The starting design is a 122-residue nanobody that sits across a strand and the neighboring helices of its target, a plasmid stabilization protein from Saganbacteria (the sequence used may be one domain of it). All structures and binding changes here come from a model's prediction of each variant's interface, not from measurement.

Target sequence: MIYFFKPSFKRLFKKLQALKRDQVLEAIEALKIVLESKKSIEGLGLKLLSNNIWEIRSSLKDRIIFTFDDEIITFVLVGNHDEVKRYLKNL

Starting nanobody: QVQLQESGGGLVQAGGSLRLSCAAAGRTSSLYLMGWFRQAPGKEREFVGTMDRLRGRTYYADSVKGRFIISRDNAKNTVYLQMNSLKPEDTAVYYCAADELPVKRSEQIDYWGQGTQVTVSS

Predicted starting complex, target first:
């Protein structure tokens, strides 16, 4: 697996409060475990949104959006439900 | 902002050892990883190794595994690179690197030091 972070993701990540940043980092680690070992992890909320666009949850209210093509994972967005919905409409 | 300052580079004979240090200043509590890259003349900057904050895990390039050891002094916000059994091909400028995310590619690293020269003579 190859992991990339788009500038959009980095910008949004840096605006998060410290607790939320740690939750995002833990969710990214959990995703890596799922993809590389096929081990199930509860609460991750891995969900296909469309063709190659996926979602995981970093908390009850916050989501991480990434693309997955061939062994390449690209992190695109992070935010709450409304923020993510708005970002995806503007893409 | 984060500032990184390397020290400890120099000239050493093959088979020798050096220890590099990287002191971090500024908003260091936001950092997820710290580590080392190196660049030999005419080559691209290459990964050497990193240590993450969440679990203290270390990752090394295959070319240095078993010879180089990354360690950390949390009280000093300092990461070290102990380089043992040095070879002439380890000659490079060594850069401290840091980021808020678990990146492994040089083009995605946000914070760099100025570099310290390591020269290994045969």
């Amino acid at each position: 697996m190859i992991y990339f972070f788009k500038p959009s993701f980095k910008r949004l990540f840096k605006k998060l409060q410290a607790l939320k940043r740690d939750q995002v980092l833990e969710a990214i680690e959990a995703l890596k475990i799922v993809l590389e070992s096929k081990k199930s992890i509860e609460g991750l909320g891995l969900k296909l949104l469309s063709n190659n666009i996926w979602e995981i949850r970093s908390s009850l209210k916050d989501r991480i959006i990434f693309t997955f093509d061939d062994e390449i994972i690209t992190f695109v967005l992070v935010g709450n439900h409304d923020e993510v919905k708005r970002y995806l409409k503007n893409l | 902002q984060v500032q990184l300052q390397e020290s400890g580079g120099g000239l050493v004979q093959a088979g020798g050892s050096l220890r590099l240090s990287c002191a971090a200043a500024g908003r260091t509590s936001s950092l997820y990883l710290m580590g080392w890259f190196r660049q030999a003349p005419g080559k691209e900057r290459e990964f050497v190794g990193t240590m993450d904050r969440l679990r203290g895990r270390t990752y090394y390039a295959d070319s240095v595994k078993g010879r180089f050891i990354i360690s950390r002094d949390n009280a000093k916000n300092t990461v070290y690179l102990q380089m043992n059994s040095l070879k002439p091909e380890d000659t490079a400028v060594y850069y401290c690197a840091a980021d808020e995310l678990p990146v492994k590619r040089s083009e995605q690293i946000d914070y760099w030091g100025q570099g310290t020269q390591v020269t290994v003579s045969s």

Residues are numbered sequentially along each chain, not by an antibody scheme. In CDR3, L101 lies among target F5, F9, K10 and F13, while P102 and V103 rest on target F5. Binder Q108 hydrogen bonds to the F5 backbone, D99 pairs with target K10, and D110 with both K10 and K14. Along the helix that carries target L25, binder Y32 and L54 cover that leucine, and the CDR2 arginines R53, R55 and R57 form salt bridges with target D22, E26 and E29, respectively. Each candidate is made from and compared with the baseline, the best design so far.

The first candidate is Y32D+R105I, and its predicted effect is positive. Neither position changes partner: D32 in CDR1 stays against target L25, and I105 in CDR3 against target F4. Isoleucine may suit an aromatic ring better than a flexible, charged arginine does, though this candidate cannot separate the edits. Both enter the baseline.

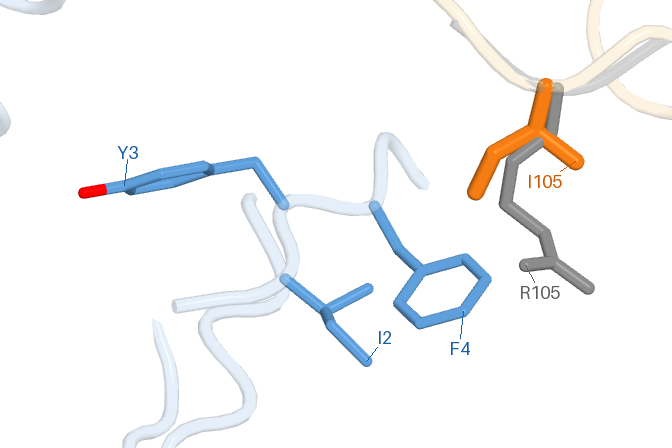
R105I beside target I2, Y3 and F4, with the old side chain in gray, the new one in orange and target residues in blue. Only one of the repeated predictions is pictured each time, with dashes for its possible hydrogen bonds; the text goes by what most predictions agree on, which may be fewer bonds.

S29I+L101I is strongly disfavored by the calculation. Binder position 29, in CDR1, has no stable contact before or after. At 101, isoleucine loses target F9, the nanobody shifts, and binder E100 comes away from target F13. Branching closer to the backbone probably fits this aromatic cluster poorly, although S29I may contribute. Neither edit is kept.

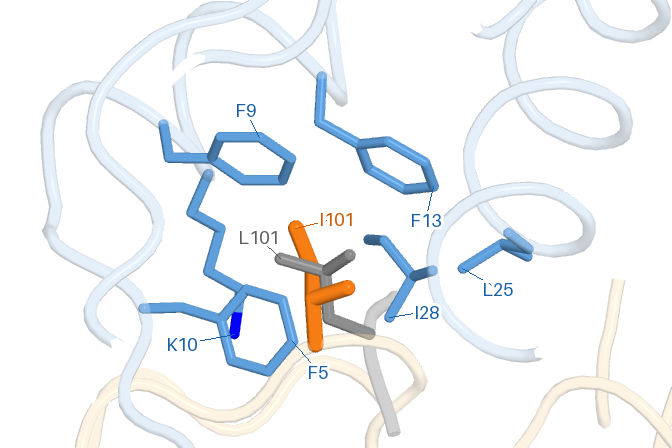
L101I among target F5, F9, K10 and F13.

With R53H+R57H, predicted binding is reduced. Both CDR2 salt bridges go: H53 no longer holds target D22, and H57 only grazes target E29, which now has the like charge of binder D52 nearby. Histidine is shorter than arginine and mostly neutral, so it is likely a poorer partner for at least one of these acids. The baseline stands.

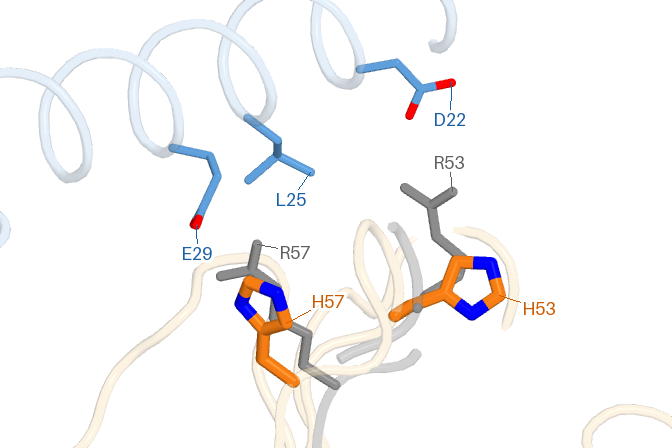
R53H+R57H with target D22, L25 and E29.

R55Y+R57Q is predicted to weaken binding greatly. Y55 still lies against target E29 but cannot replace the arginine's salt bridge to E26, and Q57 gives up the bridge to E29 without finding another partner. These neutral replacements seem to offer the acidic helix little in return for what they remove, and both are dropped.

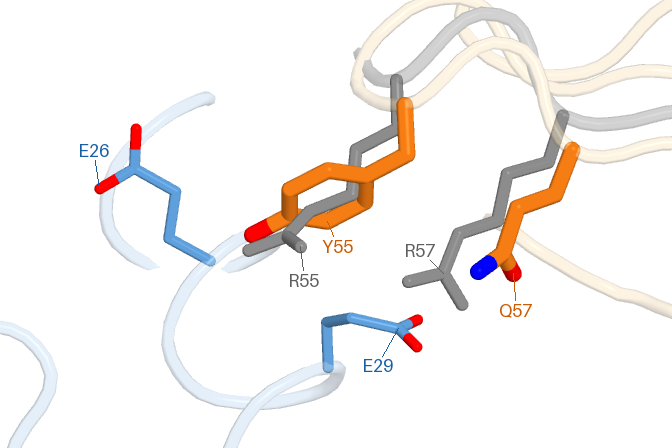
R55Y+R57Q facing target E26 and E29.

For R57Q+E100P+Q108L+D110N, the predicted effect is strongly negative. The nanobody cannot be placed reliably, so only the old contacts offer clues. The edits remove the charges that paired binder R57 with target E29 and binder D110 with target K10 and K14. Leucine also lacks the amide with which Q108 bonded to the target F5 backbone, and proline constrains CDR3 where E100 met target F13 and K14. Any of these could be responsible, and none is retained.

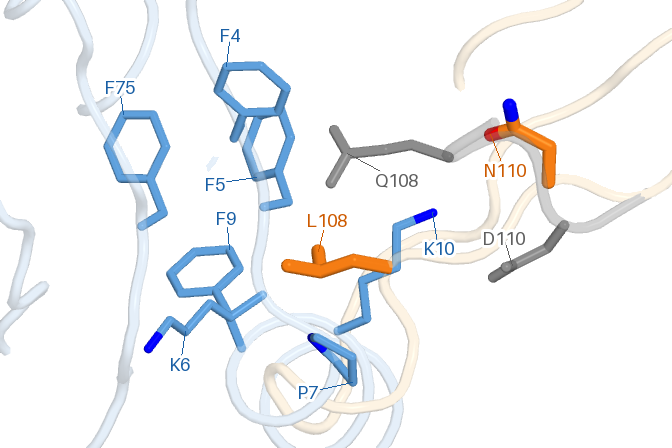
Q108L+D110N laid onto the earlier design's pose, near target F4, F5 and K10.

R57N alone is favored by the calculation. The salt bridge to target E29 disappears, and the asparagine only brushes that residue, so the contacts do not explain the gain. The result does suggest that this bridge is dispensable, and that its loss alone need not account for the earlier setbacks involving position 57. N57 joins the baseline.

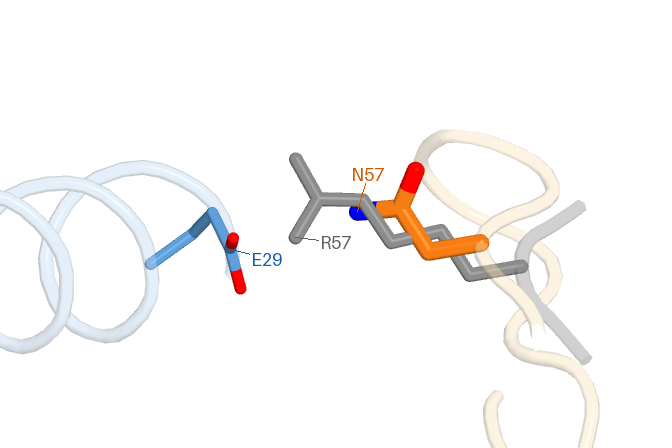
R57N next to target E29.

R53K is predicted to weaken binding. Lysine keeps the positive charge in CDR2, yet it loses the salt bridge to target D22 and makes no other lasting contact. A close approach of like charges, binder R27 and target R21, also disappears, evidently without compensating. Arginine's longer reach and broad guanidinium group appear to matter here, and R53 stays.

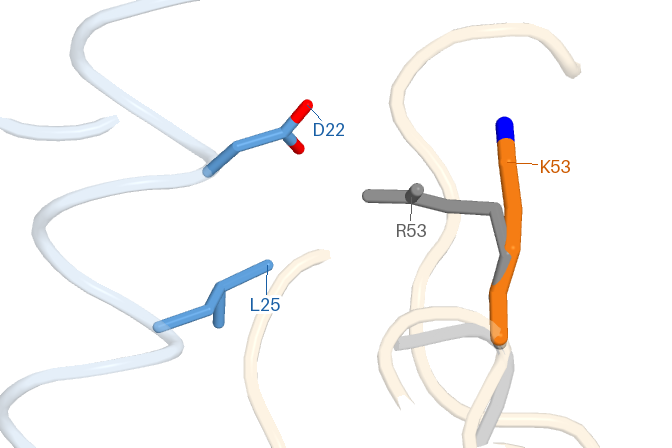
R53K near target D22 and L25.

The next candidate, R55Y on its own, reduces predicted binding. The tyrosine again keeps contact with target E29 while the salt bridge to E26 is lost, and binder P102 newly meets target L25. A plausible reading is that a bulky neutral ring beside these glutamates gives nothing back for the lost charge pair. The edit is set aside.

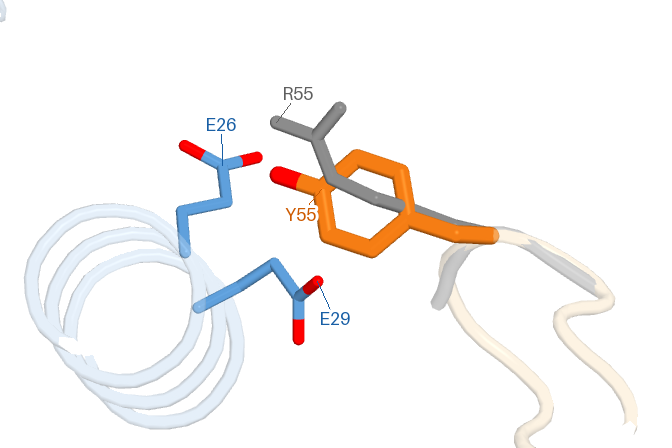
R55Y alongside target E26 and E29.

D32Y, which restores the starting CDR1 residue, has a negative predicted effect. The tyrosine keeps target L25 and adds both packing and a hydrogen bond with target E29, while binder R55 loses its own packing there. The ring may therefore compete with CDR2 for the same stretch of helix. Aspartate is preferred in this setting despite touching less of the target, and it remains.

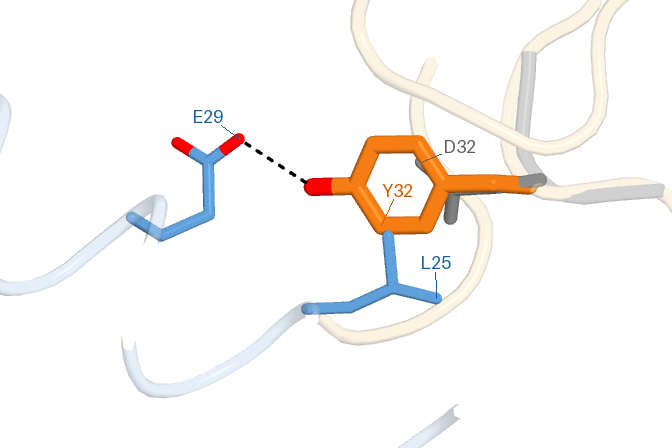
D32Y with target L25 and E29.

V103F sharply reduces predicted binding. Valine sat on target F5, whereas phenylalanine reaches over to target Y3, I28, E29 and K32. New contacts form from binder Y59, P102 and K104 to target K32, L25 and F5, respectively, but binder L101 loses target K10 and binder E100 loses target F13. The larger ring seems to lever CDR3 out of its seat, so V103 is retained.

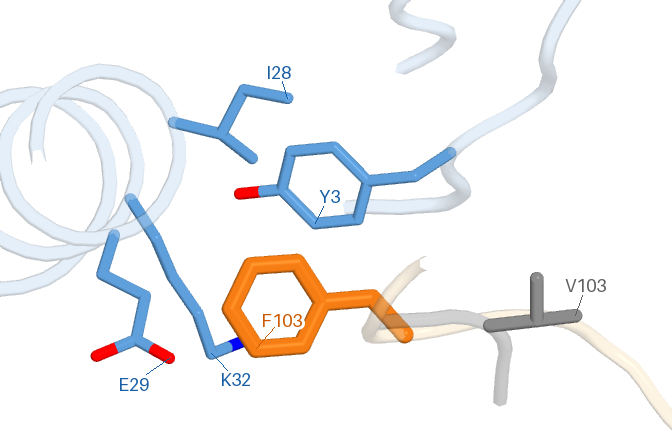
V103F near target Y3, I28, E29 and K32, with the old binder laid onto the new pose.

The calculation heavily disfavors D32M+L54N+E100D+P102W. No dependable binding arrangement emerges. In the baseline, binder D32 and L54 cover target L25, E100 lies against target F13 and K14, and P102 rests on target F5. Exchanging a compact, rigid proline for tryptophan could disrupt CDR3, and a polar asparagine could be a poor cover for L25, but the causes cannot be separated. The baseline is unchanged.

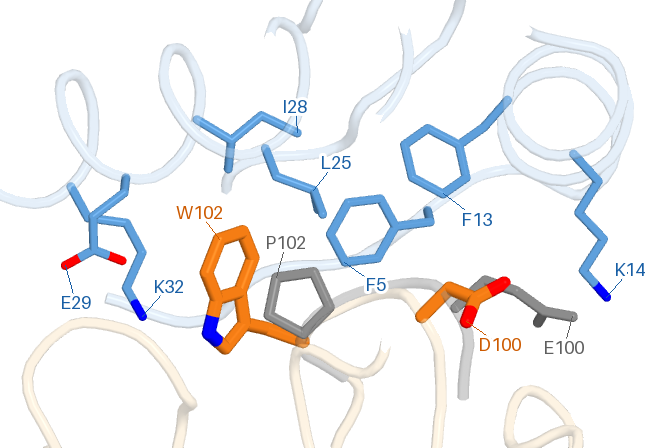
P102W+E100D with target F5, F13, K14 and L25.

With S30I, predicted binding is essentially unchanged. The CDR1 serine only skimmed target R21; isoleucine instead leans on target K14, and binder E100 gains a salt bridge to that lysine. These additions may be too exposed to solvent to count for much, and the edit is not carried forward.

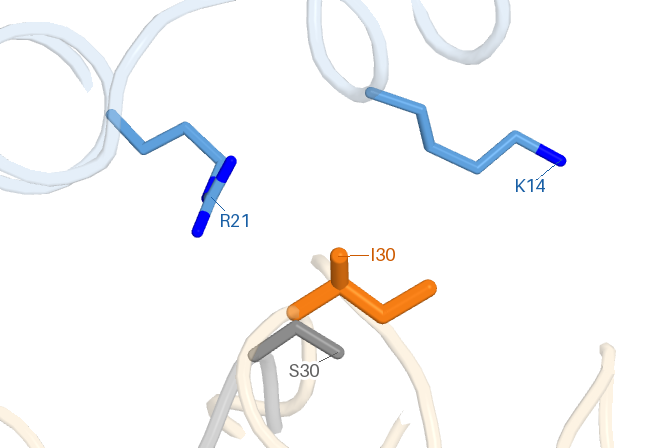
S30I near target K14 and R21.

L33V+D52E+L54I+R55G improves predicted binding. In CDR2, the longer E52 reaches a salt bridge with target K32, though it stays near the like charge of target E29. I54 keeps the leucine's contacts with target L25 and E26. G55 gives up the bridge to E26 and most of the contact with E29, which now hydrogen bonds to binder N57. Position 33 in CDR1 makes no regular contact either way, and binder E100 loses target F13. The new polar contacts, perhaps helped by glycine's flexibility, may repay the lost bridge in a way that tyrosine at 55 did not. All four edits pass into the baseline, with none individually credited.

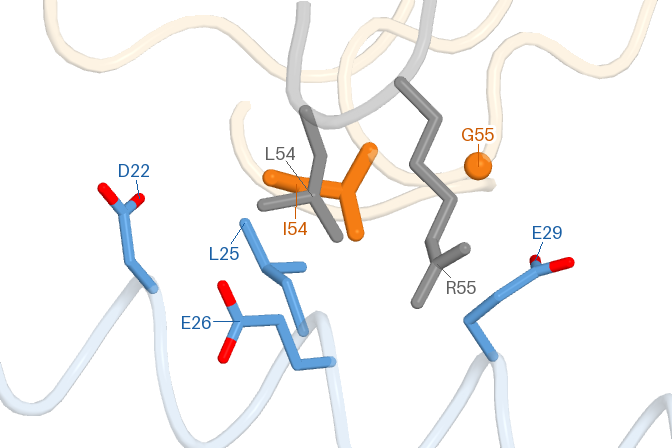
L54I+R55G against target D22, L25, E26 and E29.

The predicted effect of L101D is strongly negative. Leucine filled the space among target F5, F9, K10 and F13, and with aspartate the nanobody has no trustworthy placement. Burying a carboxylate among aromatic rings is probably too costly, even with a lysine nearby. This single edit points to L101 as an anchor, and the leucine stays.

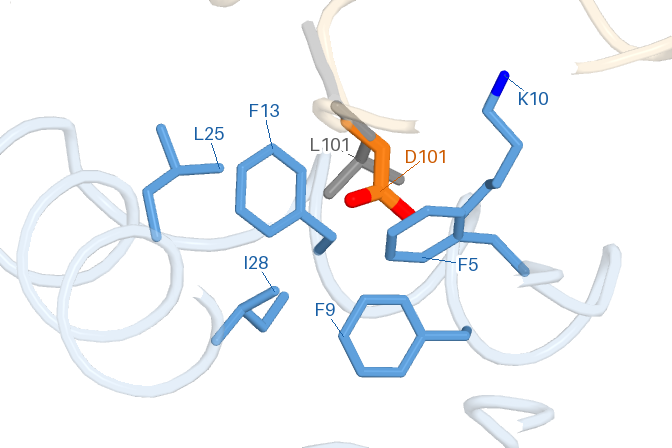
L101D laid onto the earlier design's pose, among target F5, F9, K10 and F13.

D32Y+I54D+L101I+D110S is predicted to weaken binding severely. The complex is too uncertain for new contacts to be read. D32Y was already disfavored alone, and L101I as part of a pair. In addition, I54D puts an acid where the binder met target L25 and E26, and D110S removes the charge that paired with target K10 and K14. Several penalties may add up, and all the edits are discarded.

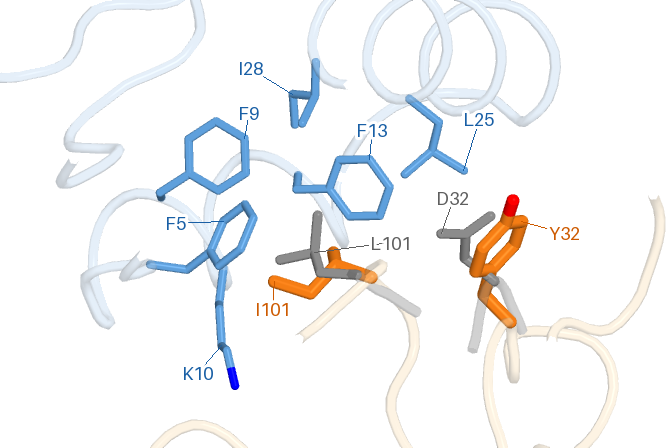
L101I+D32Y with target F5, F9, F13 and L25.

N57R+L101Y leaves predicted binding much reduced. Here too, the model settles on no reliable pose. Arginine replaces the asparagine that hydrogen bonded to target E29, reversing an earlier gain, while tyrosine brings a larger ring and a hydroxyl to the leucine's site among target F5, F9 and F13. Crowding there is a likely cause, though not an isolated one. Neither edit is adopted.

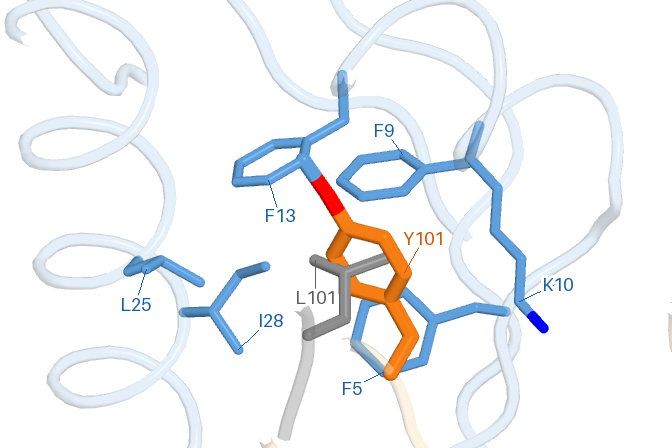
L101Y surrounded by target F5, F9, K10 and F13.

The best design overall is Y32D+L33V+D52E+L54I+R55G+R57N+R105I. Its predicted binding is greatly improved over the start, and its interface is modelled with confidence.

Final nanobody: QVQLQESGGGLVQAGGSLRLSCAAAGRTSSLDVMGWFRQAPGKEREFVGTMERIGGNTYYADSVKGRFIISRDNAKNTVYLQMNSLKPEDTAVYYCAADELPVKISEQIDYWGQGTQVTVSS

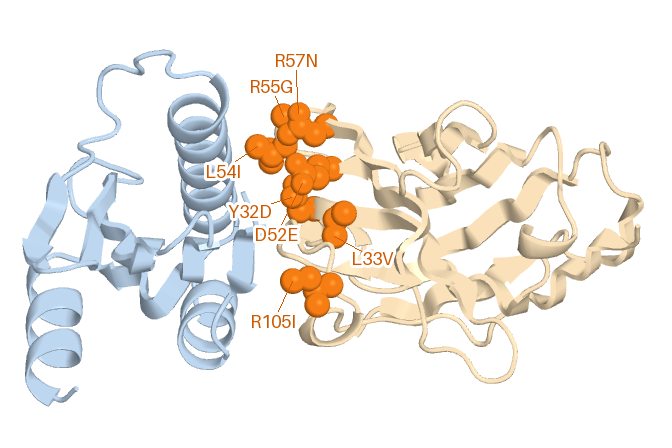
The whole final complex, with the target in pale blue, the binder in pale orange and the side chains that differ from the start as orange spheres.

Against this target, the predictions favor a CDR3 that fits the aromatic patch closely: leucine at 101 among target F5, F9 and F13, with compact P102 and V103 on F5. Around this core, the best design has I105 on target F4, Q108 bonded to the target backbone, and acids at 99 and 110 facing the K10 and K14 patch, although none of these was tested alone. Along the acidic helix, the predictions favor arginine at 53 for target D22, aspartate over tyrosine at 32, and asparagine over arginine at 57 beside target E29. Leucine or isoleucine at 54 covers target L25, and glutamate at 52, reaching target K32, is favored as part of a set that includes glycine at 55.

The calculations argue against an acid at 101, and probably against a differently branched or larger residue there. They also disfavor phenylalanine at 103, tyrosine at 55 and lysine at 53. Extra contacts and salt bridges do not reliably improve predicted binding, least of all when they come with a disturbed fit around binder L101.